Scientist: The target is part of a tRNA-dihydrouridine synthase from an uncultured Campylobacter species: EIKTGERASDALKREVVLYHFSQMLSHYGSHGVAIFRKHLHEYSKGRENAASFREQINHVTTESEMTRLIEKFFS

The starting nanobody, numbered sequentially along the chain like the target, is: EVQLVESGGGLVQPGGSLRLSCAASGYDSSDYANGWYRQAPGKGREFVAAIFYNGRATYADSVKGRFTISRDNSKNTVYLQMNSLRAEDTAVYYCAAVNIRNIDDFYWGQGTQVTVSS

Predicted complex (target, then binder):
Amino acid sequence: EIKTGERASDALKREVVLYHFSQMLSHYGSHGVAIFRKHLHEYSKGRENAASFREQINHVTTESEMTRLIEKFFS
Amino acid sequence: EVQLVESGGGLVQPGGSLRLSCAASGYDSSDYANGWYRQAPGKGREFVAAIFYNGRATYADSVKGRFTISRDNSKNTVYLQMNSLRAEDTAVYYCAAVNIRNIDDFYWGQGTQVTVSS
């Protein structure tokens, strides 16, 4: 079940994205939110609804809202 | 080539413990995060736990407090300590690895069976 395996893999991928985000916040403080947008553009390439996701994150300035969007997109 | 080989599965009574191992090869452990998944009969694969090179771990709610993921970076080996096992933990357990710089670079092991039965 390659398709099922790909969806199952999304949970571990989401943990990697969130881990990377936490590292950015640790290094840059609140500035890490905006800096992380470029990384999220890379992570989102080729995924369904990526263009909508990229538009949403470009307006995000808070850790809590970015976390919510990441969790929704990599679900 | 990347290989993940699970071991340590078996038959255990409810309330018992097992420790799973995943011997990894073919990649630099500092570049990869590791996880455990499980698949019960008739269900999809379910995330169980993840661990990063620095030792940070995360868990599915269903296993928090009972399971512990760890890794030994010098042996390139990942472990899942499973305590207080229940019948619903019965599944094939799969080791996984993902490149932290390229999440499409993702690997599965072949699985090891855990059966919790009285």

Where do they meet?

Colleague: On a helical face of the target, mainly from Ala8 to Tyr19, with Tyr43 alongside. The binder covers it with CDR2, CDR3 and the framework aromatics Tyr37, Phe47 and Trp108. All structures and binding outcomes here come from computation, not experiment. Each design is compared with the parent, meaning the best so far.

Scientist: What does p.Phe106Lys do in the binder's CDR3?

Colleague: It brings a large predicted loss. Phe106 lies against the target's Ser9, Leu12 and Lys13, and with lysine the binder has no reliable placement. Probably the leucine loses its hydrophobic cover, while the new charge is unwelcome beside Lys13.

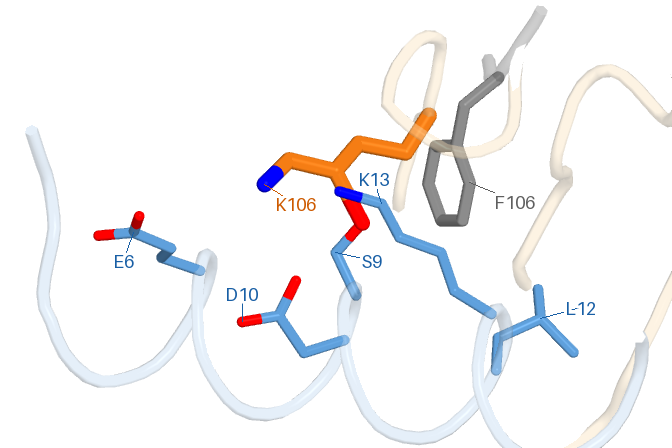
The binder's p.Phe106Lys near target Ser9, Leu12 and Lys13, with the old side chain gray, the new one orange and target residues blue. These views use one predicted model apiece and draw its polar contacts as dashes; the discussion ignores those that don't recur across predictions.

Scientist: What about p.Gly35Val in CDR1, with p.Val98Asp and p.Ile103Gly in CDR3?

Colleague: That design is predicted to bind far more weakly, with no trustworthy pose. In the parent, Gly35 grazes target Leu12, Val98 rests on it, and Ile103 meets Lys13, Val16 and Tyr43. Adding charge beside leucine, removing a hydrophobic side chain or crowding position 35 could each be responsible.

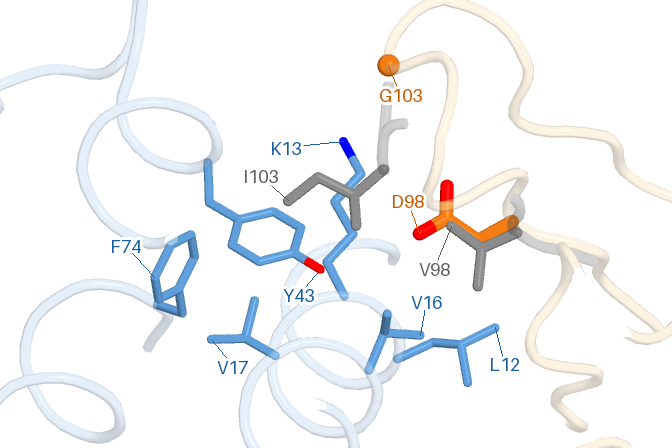
Replacements p.Ile103Gly and p.Val98Asp, overlaid on the parent's pose, near target Leu12, Lys13, Val16 and Tyr43.

Scientist: And p.Asn54Tyr in CDR2, with p.Ile103Val and p.Phe106Ala?

Colleague: A large predicted loss, again without a dependable pose. Asn54's hydrogen bond to target Tyr19 is at stake, and both CDR3 side chains shrink. That plausibly leaves Leu12, Lys13 and Val16 poorly covered, though the replacements cannot be judged separately.

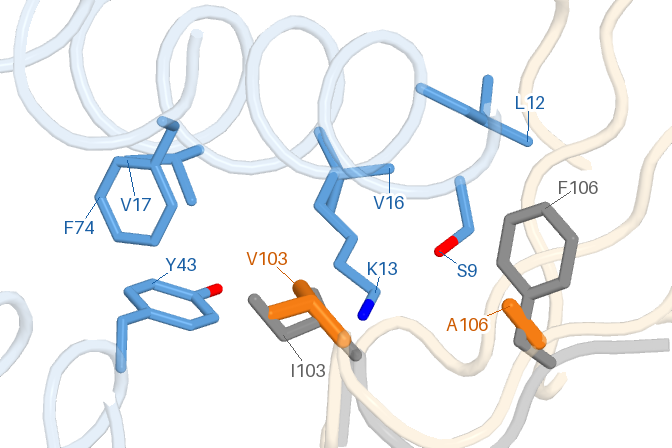
Replacements p.Ile103Val and p.Phe106Ala near target Leu12, Lys13, Val16 and Tyr43.

Scientist: How does p.Asn54Leu fare alone?

Colleague: Predicted binding is about the same, so the parent stays. Asparagine touches and hydrogen-bonds to target Tyr19, whereas leucine makes no lasting contact. The original interaction seems to be worth little.

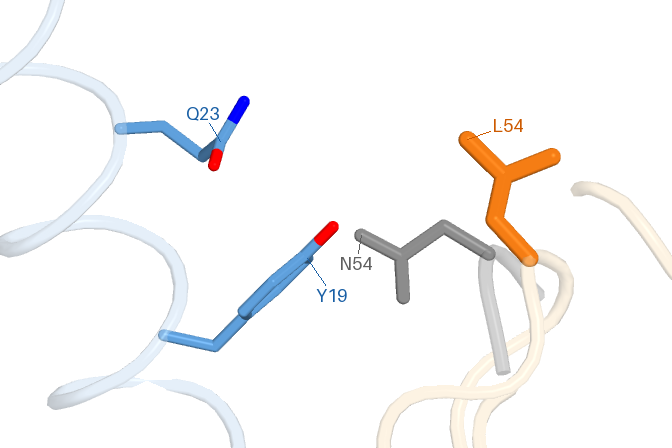
Replacement p.Asn54Leu near target Tyr19 and Gln23.

Scientist: And p.Asn54Asp?

Colleague: It is predicted to bind more tightly and becomes the parent. Aspartate keeps the same contact and hydrogen bond with target Tyr19, so no new partner explains the gain. Its charged carboxylate may simply accept that bond more strongly than an amide does.

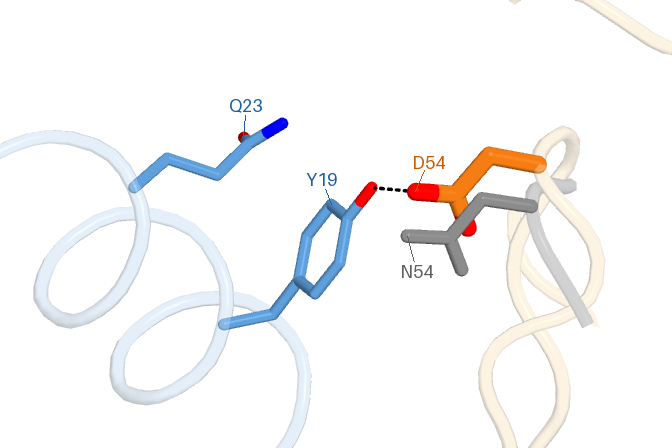
Replacement p.Asn54Asp near target Tyr19 and Gln23.

Scientist: What happens with p.Asn34Phe in CDR1?

Colleague: The prediction hardly moves, and the replacement is dropped. Both side chains only brush target Leu12, so the ring apparently finds little surface to bury.

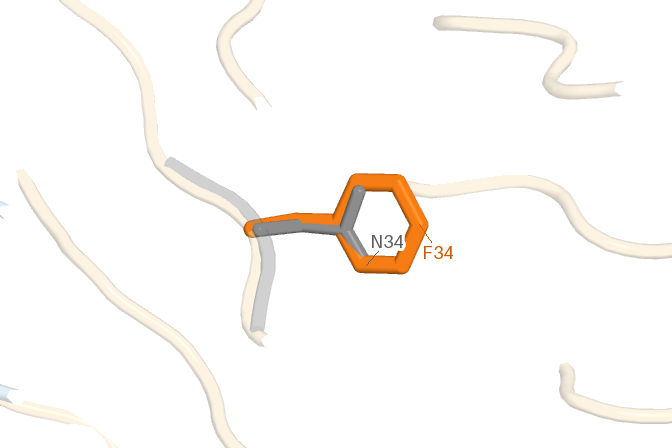
Replacement p.Asn34Phe, with no target residue close enough to draw.

Scientist: And next door, p.Ala33Gly?

Colleague: That one is predicted to bind more weakly. Alanine's faint contact with target Val16 disappears, although the binder's Val98 now reaches that residue. These small shifts don't explain much; glycine may loosen the loop.

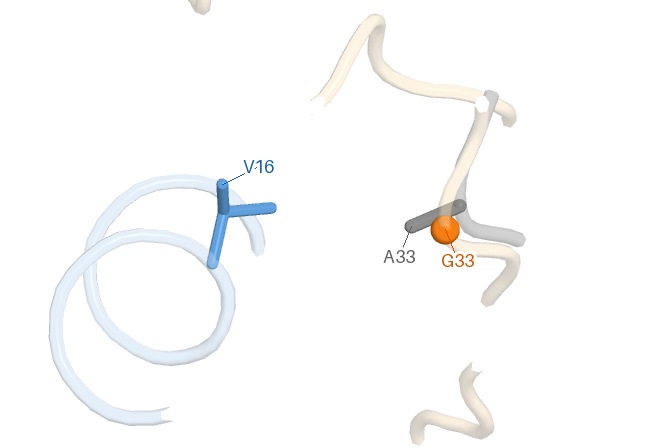
Replacement p.Ala33Gly near target Val16.

Scientist: What comes of p.Thr58Lys in CDR2 with p.Ile103Leu?

Colleague: A predicted gain, and both are carried forward. Lys58 lies against target Glu15, giving up threonine's hydrogen bond but bringing a complementary charge. Leu103 still touches Lys13, Val16 and Tyr43, and adds a backbone hydrogen bond with Lys13. Either replacement could account for the gain, which comes even though the binder's Asp104 loses its salt bridge to Lys13.

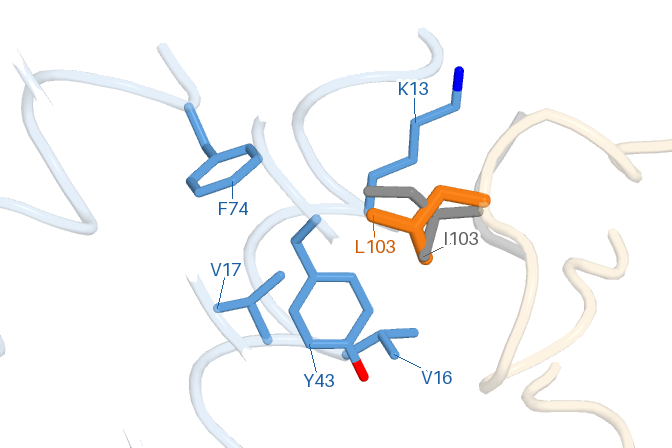
Replacement p.Ile103Leu near target Lys13, Val16 and Tyr43.

Scientist: Suppose CDR2 takes p.Phe52Lys and p.Asp54Gln.

Colleague: Predicted binding becomes much weaker. Phe52 spans target Glu15, Val16 and Tyr19, while lysine reaches only Tyr19. Gln54 makes no stable contact, and the binder's Arg56 loses its hydrogen bond to Ser22. Both replacements appear to loosen the loop's hold on the helix.

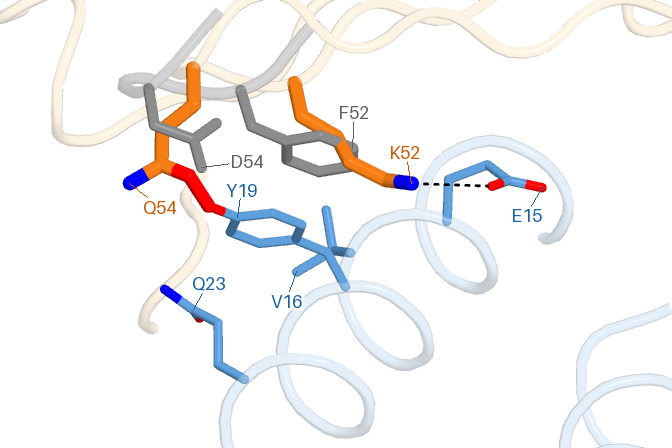
Replacements p.Phe52Lys and p.Asp54Gln near target Glu15, Val16 and Tyr19.

Scientist: How about p.Ile100Thr and p.Asp104Leu in CDR3?

Colleague: Predicted binding is essentially unchanged, and neither is kept. Threonine preserves the contact with target Val16 and the backbone hydrogen bond to Tyr43. Asp104 only skims Lys13 in this parent, so little seems lost when leucine makes no regular contact.

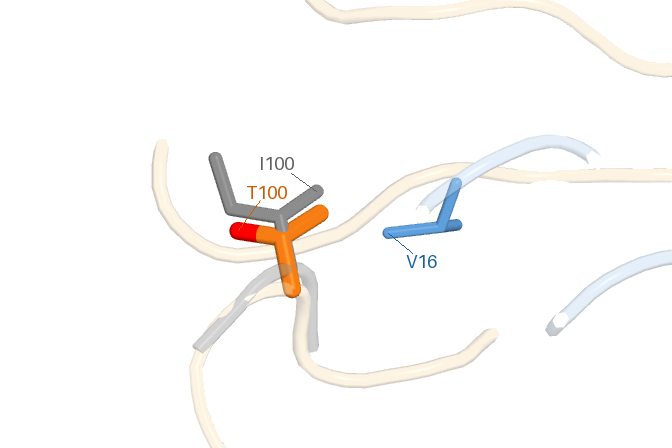
Replacement p.Ile100Thr near target Val16.

Scientist: And p.Ile100Thr by itself?

Colleague: It is also level with the parent in the predictions, so isoleucine stays. The Val16 and Tyr43 contacts persist. Threonine branches like isoleucine and has a methyl group, which may be enough here.

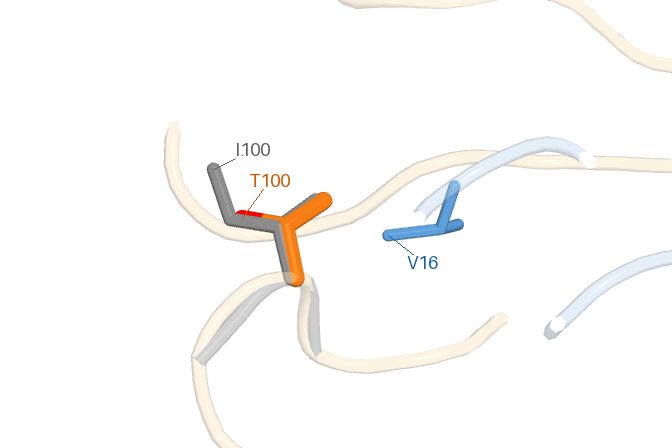
Replacement p.Ile100Thr, made alone, near target Val16.

Scientist: What does p.Phe52Val do with p.Asp54Ile?

Colleague: The pair gives a predicted loss. Valine touches target Glu15 and Tyr19 but misses Val16, and isoleucine loses aspartate's hold on Tyr19. New contacts form elsewhere, from binder Tyr37 to Ser9, Ala50 to Glu15 and Tyr53 to Tyr19, but apparently do not compensate.

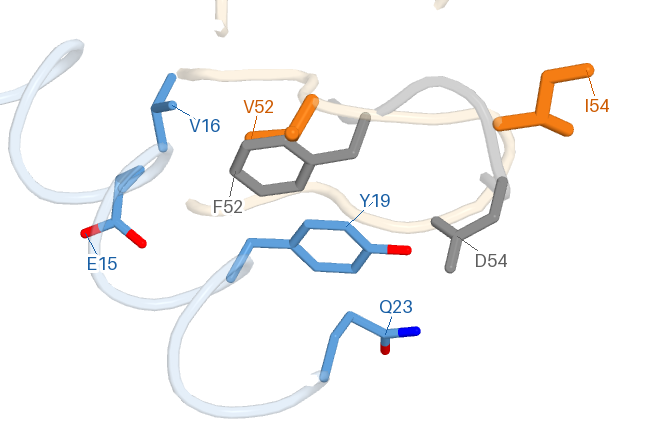
Replacements p.Phe52Val and p.Asp54Ile near target Glu15, Val16 and Tyr19.

Scientist: And p.Ser29Ala in CDR1, p.Arg56Gly in CDR2 and p.Leu103Phe together?

Colleague: This design is predicted to bind more tightly, making it the new parent. Phe103 retains leucine's contacts and extends to target Val17 and Phe74, suggesting that the ring fills this hydrophobic patch more fully. Position 29 stays off the interface. Gly56 gives up arginine's bond to Ser22 and most contact with Tyr19, while Asp54 gains a hydrogen bond to Gln23. Lys58 leaves Glu15, and Ile100 loses its backbone bond to Tyr43. The ring is an attractive explanation, but its effect is not isolated.

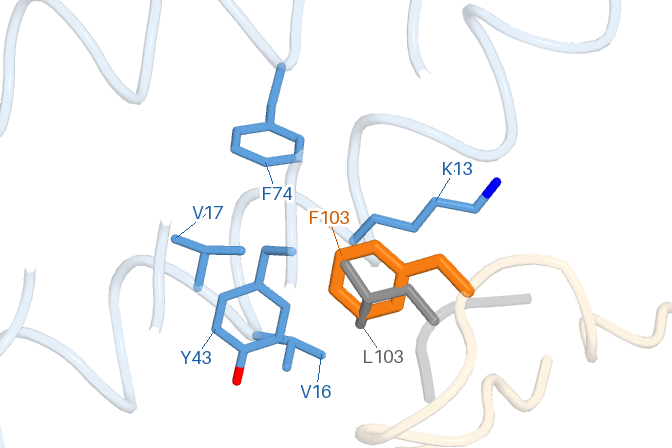
Replacement p.Leu103Phe near target Lys13, Val16, Val17, Tyr43 and Phe74.

Scientist: What follows from p.Phe52Val, p.Ile100Ser and p.Phe103His?

Colleague: A large predicted loss, with no credible pose. All three parent residues touch target Val16. Making them smaller or more polar probably strips away too much hydrophobic contact, though the blame cannot be divided.

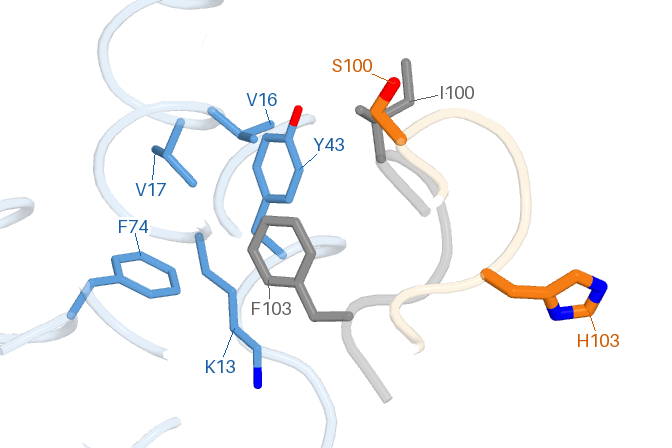
Replacements p.Phe103His and p.Ile100Ser, overlaid on the parent's pose, near target Val16, Val17, Tyr43 and Phe74.

Scientist: And p.Phe52Leu with p.Phe103Leu?

Colleague: The design is predicted to bind much more weakly. Leu52 keeps target Val16 and Tyr19 but loses Glu15, and Leu103 loses Val16 and Val17. The binder's Phe47 also leaves Leu12, and Asp54 loses its bond to Gln23, although Lys58 returns to Glu15. Leu103 featured in an earlier predicted gain, so it is not inherently unsuitable, but two leucines seem unable to match the reach of two rings.

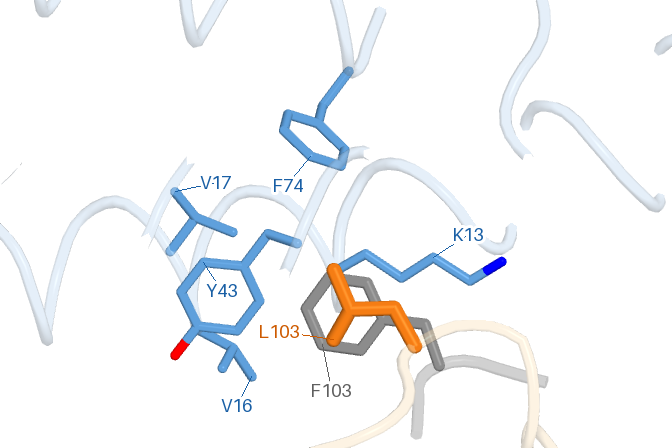
Replacement p.Phe103Leu near target Lys13, Val16, Val17, Tyr43 and Phe74.

Scientist: What about p.Ala50Tyr in CDR2?

Colleague: The predicted loss is large. Alanine scarcely reaches target Leu12, while tyrosine presses on Leu12 and Glu15, and binder Tyr53 and Lys58 pick up Tyr19 and Glu15 respectively. However, Tyr37 loses its packing against Ala11 and Leu12, and Phe47 leaves Ala11. The added bulk seems to wedge the framework away from the helix.

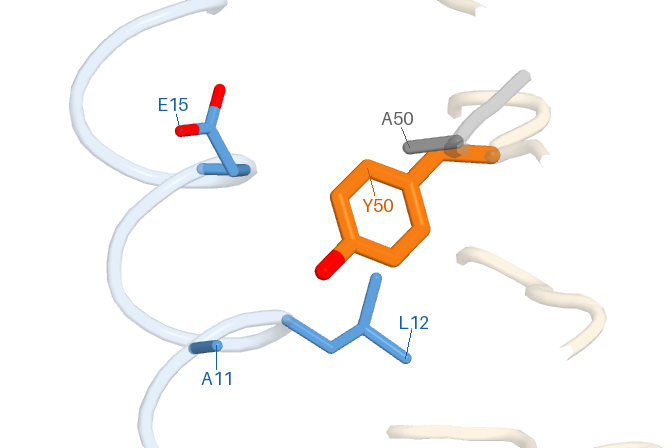
Replacement p.Ala50Tyr near target Ala11, Leu12 and Glu15.

Scientist: Which design is best overall?

Colleague: The one carrying p.Ser29Ala, p.Asn54Asp, p.Arg56Gly, p.Thr58Lys and p.Ile103Phe relative to the start. It is predicted to bind far more tightly than the starting nanobody, with a confidently modelled interface: EVQLVESGGGLVQPGGSLRLSCAASGYDASDYANGWYRQAPGKGREFVAAIFYDGGAKYADSVKGRFTISRDNSKNTVYLQMNSLRAEDTAVYYCAAVNIRNFDDFYWGQGTQVTVSS

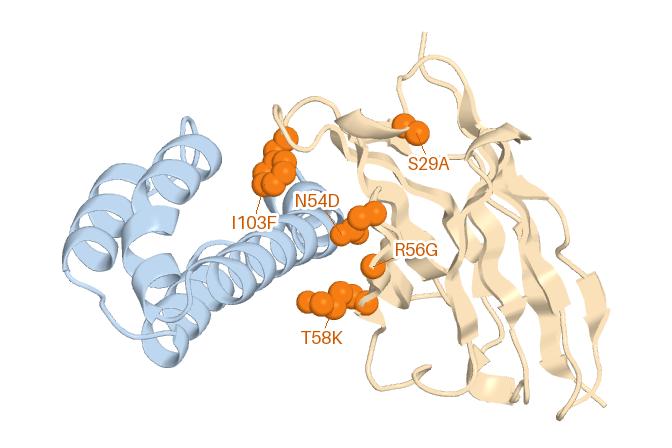
The final complex, with the target pale blue, the binder pale orange and side chains that differ from the start as orange spheres.

Scientist: So what does this target want from a binder?

Colleague: The predictions favor broad hydrophobic cover around its Leu12 and Val16. On the binder, that means Phe106 over Ser9, Leu12 and Lys13, Phe52 across Glu15, Val16 and Tyr19, and a large hydrophobic residue at 103, with phenylalanine reaching Val17 and Phe74. The evidence for 52 and 103 comes from combined replacements. Val98 and the framework's Tyr37, Phe47 and Trp108 complete the surface, with Tyr37 hydrogen-bonding to the target's backbone.

At the polar edge, the predictions favor aspartate at binder position 54, facing target Tyr19 and Gln23. Position 100 tolerates isoleucine or threonine. They argue against lysine at 106, glycine at 33, a bulky ring at 50, and shrinking several of the central hydrophobic side chains at once.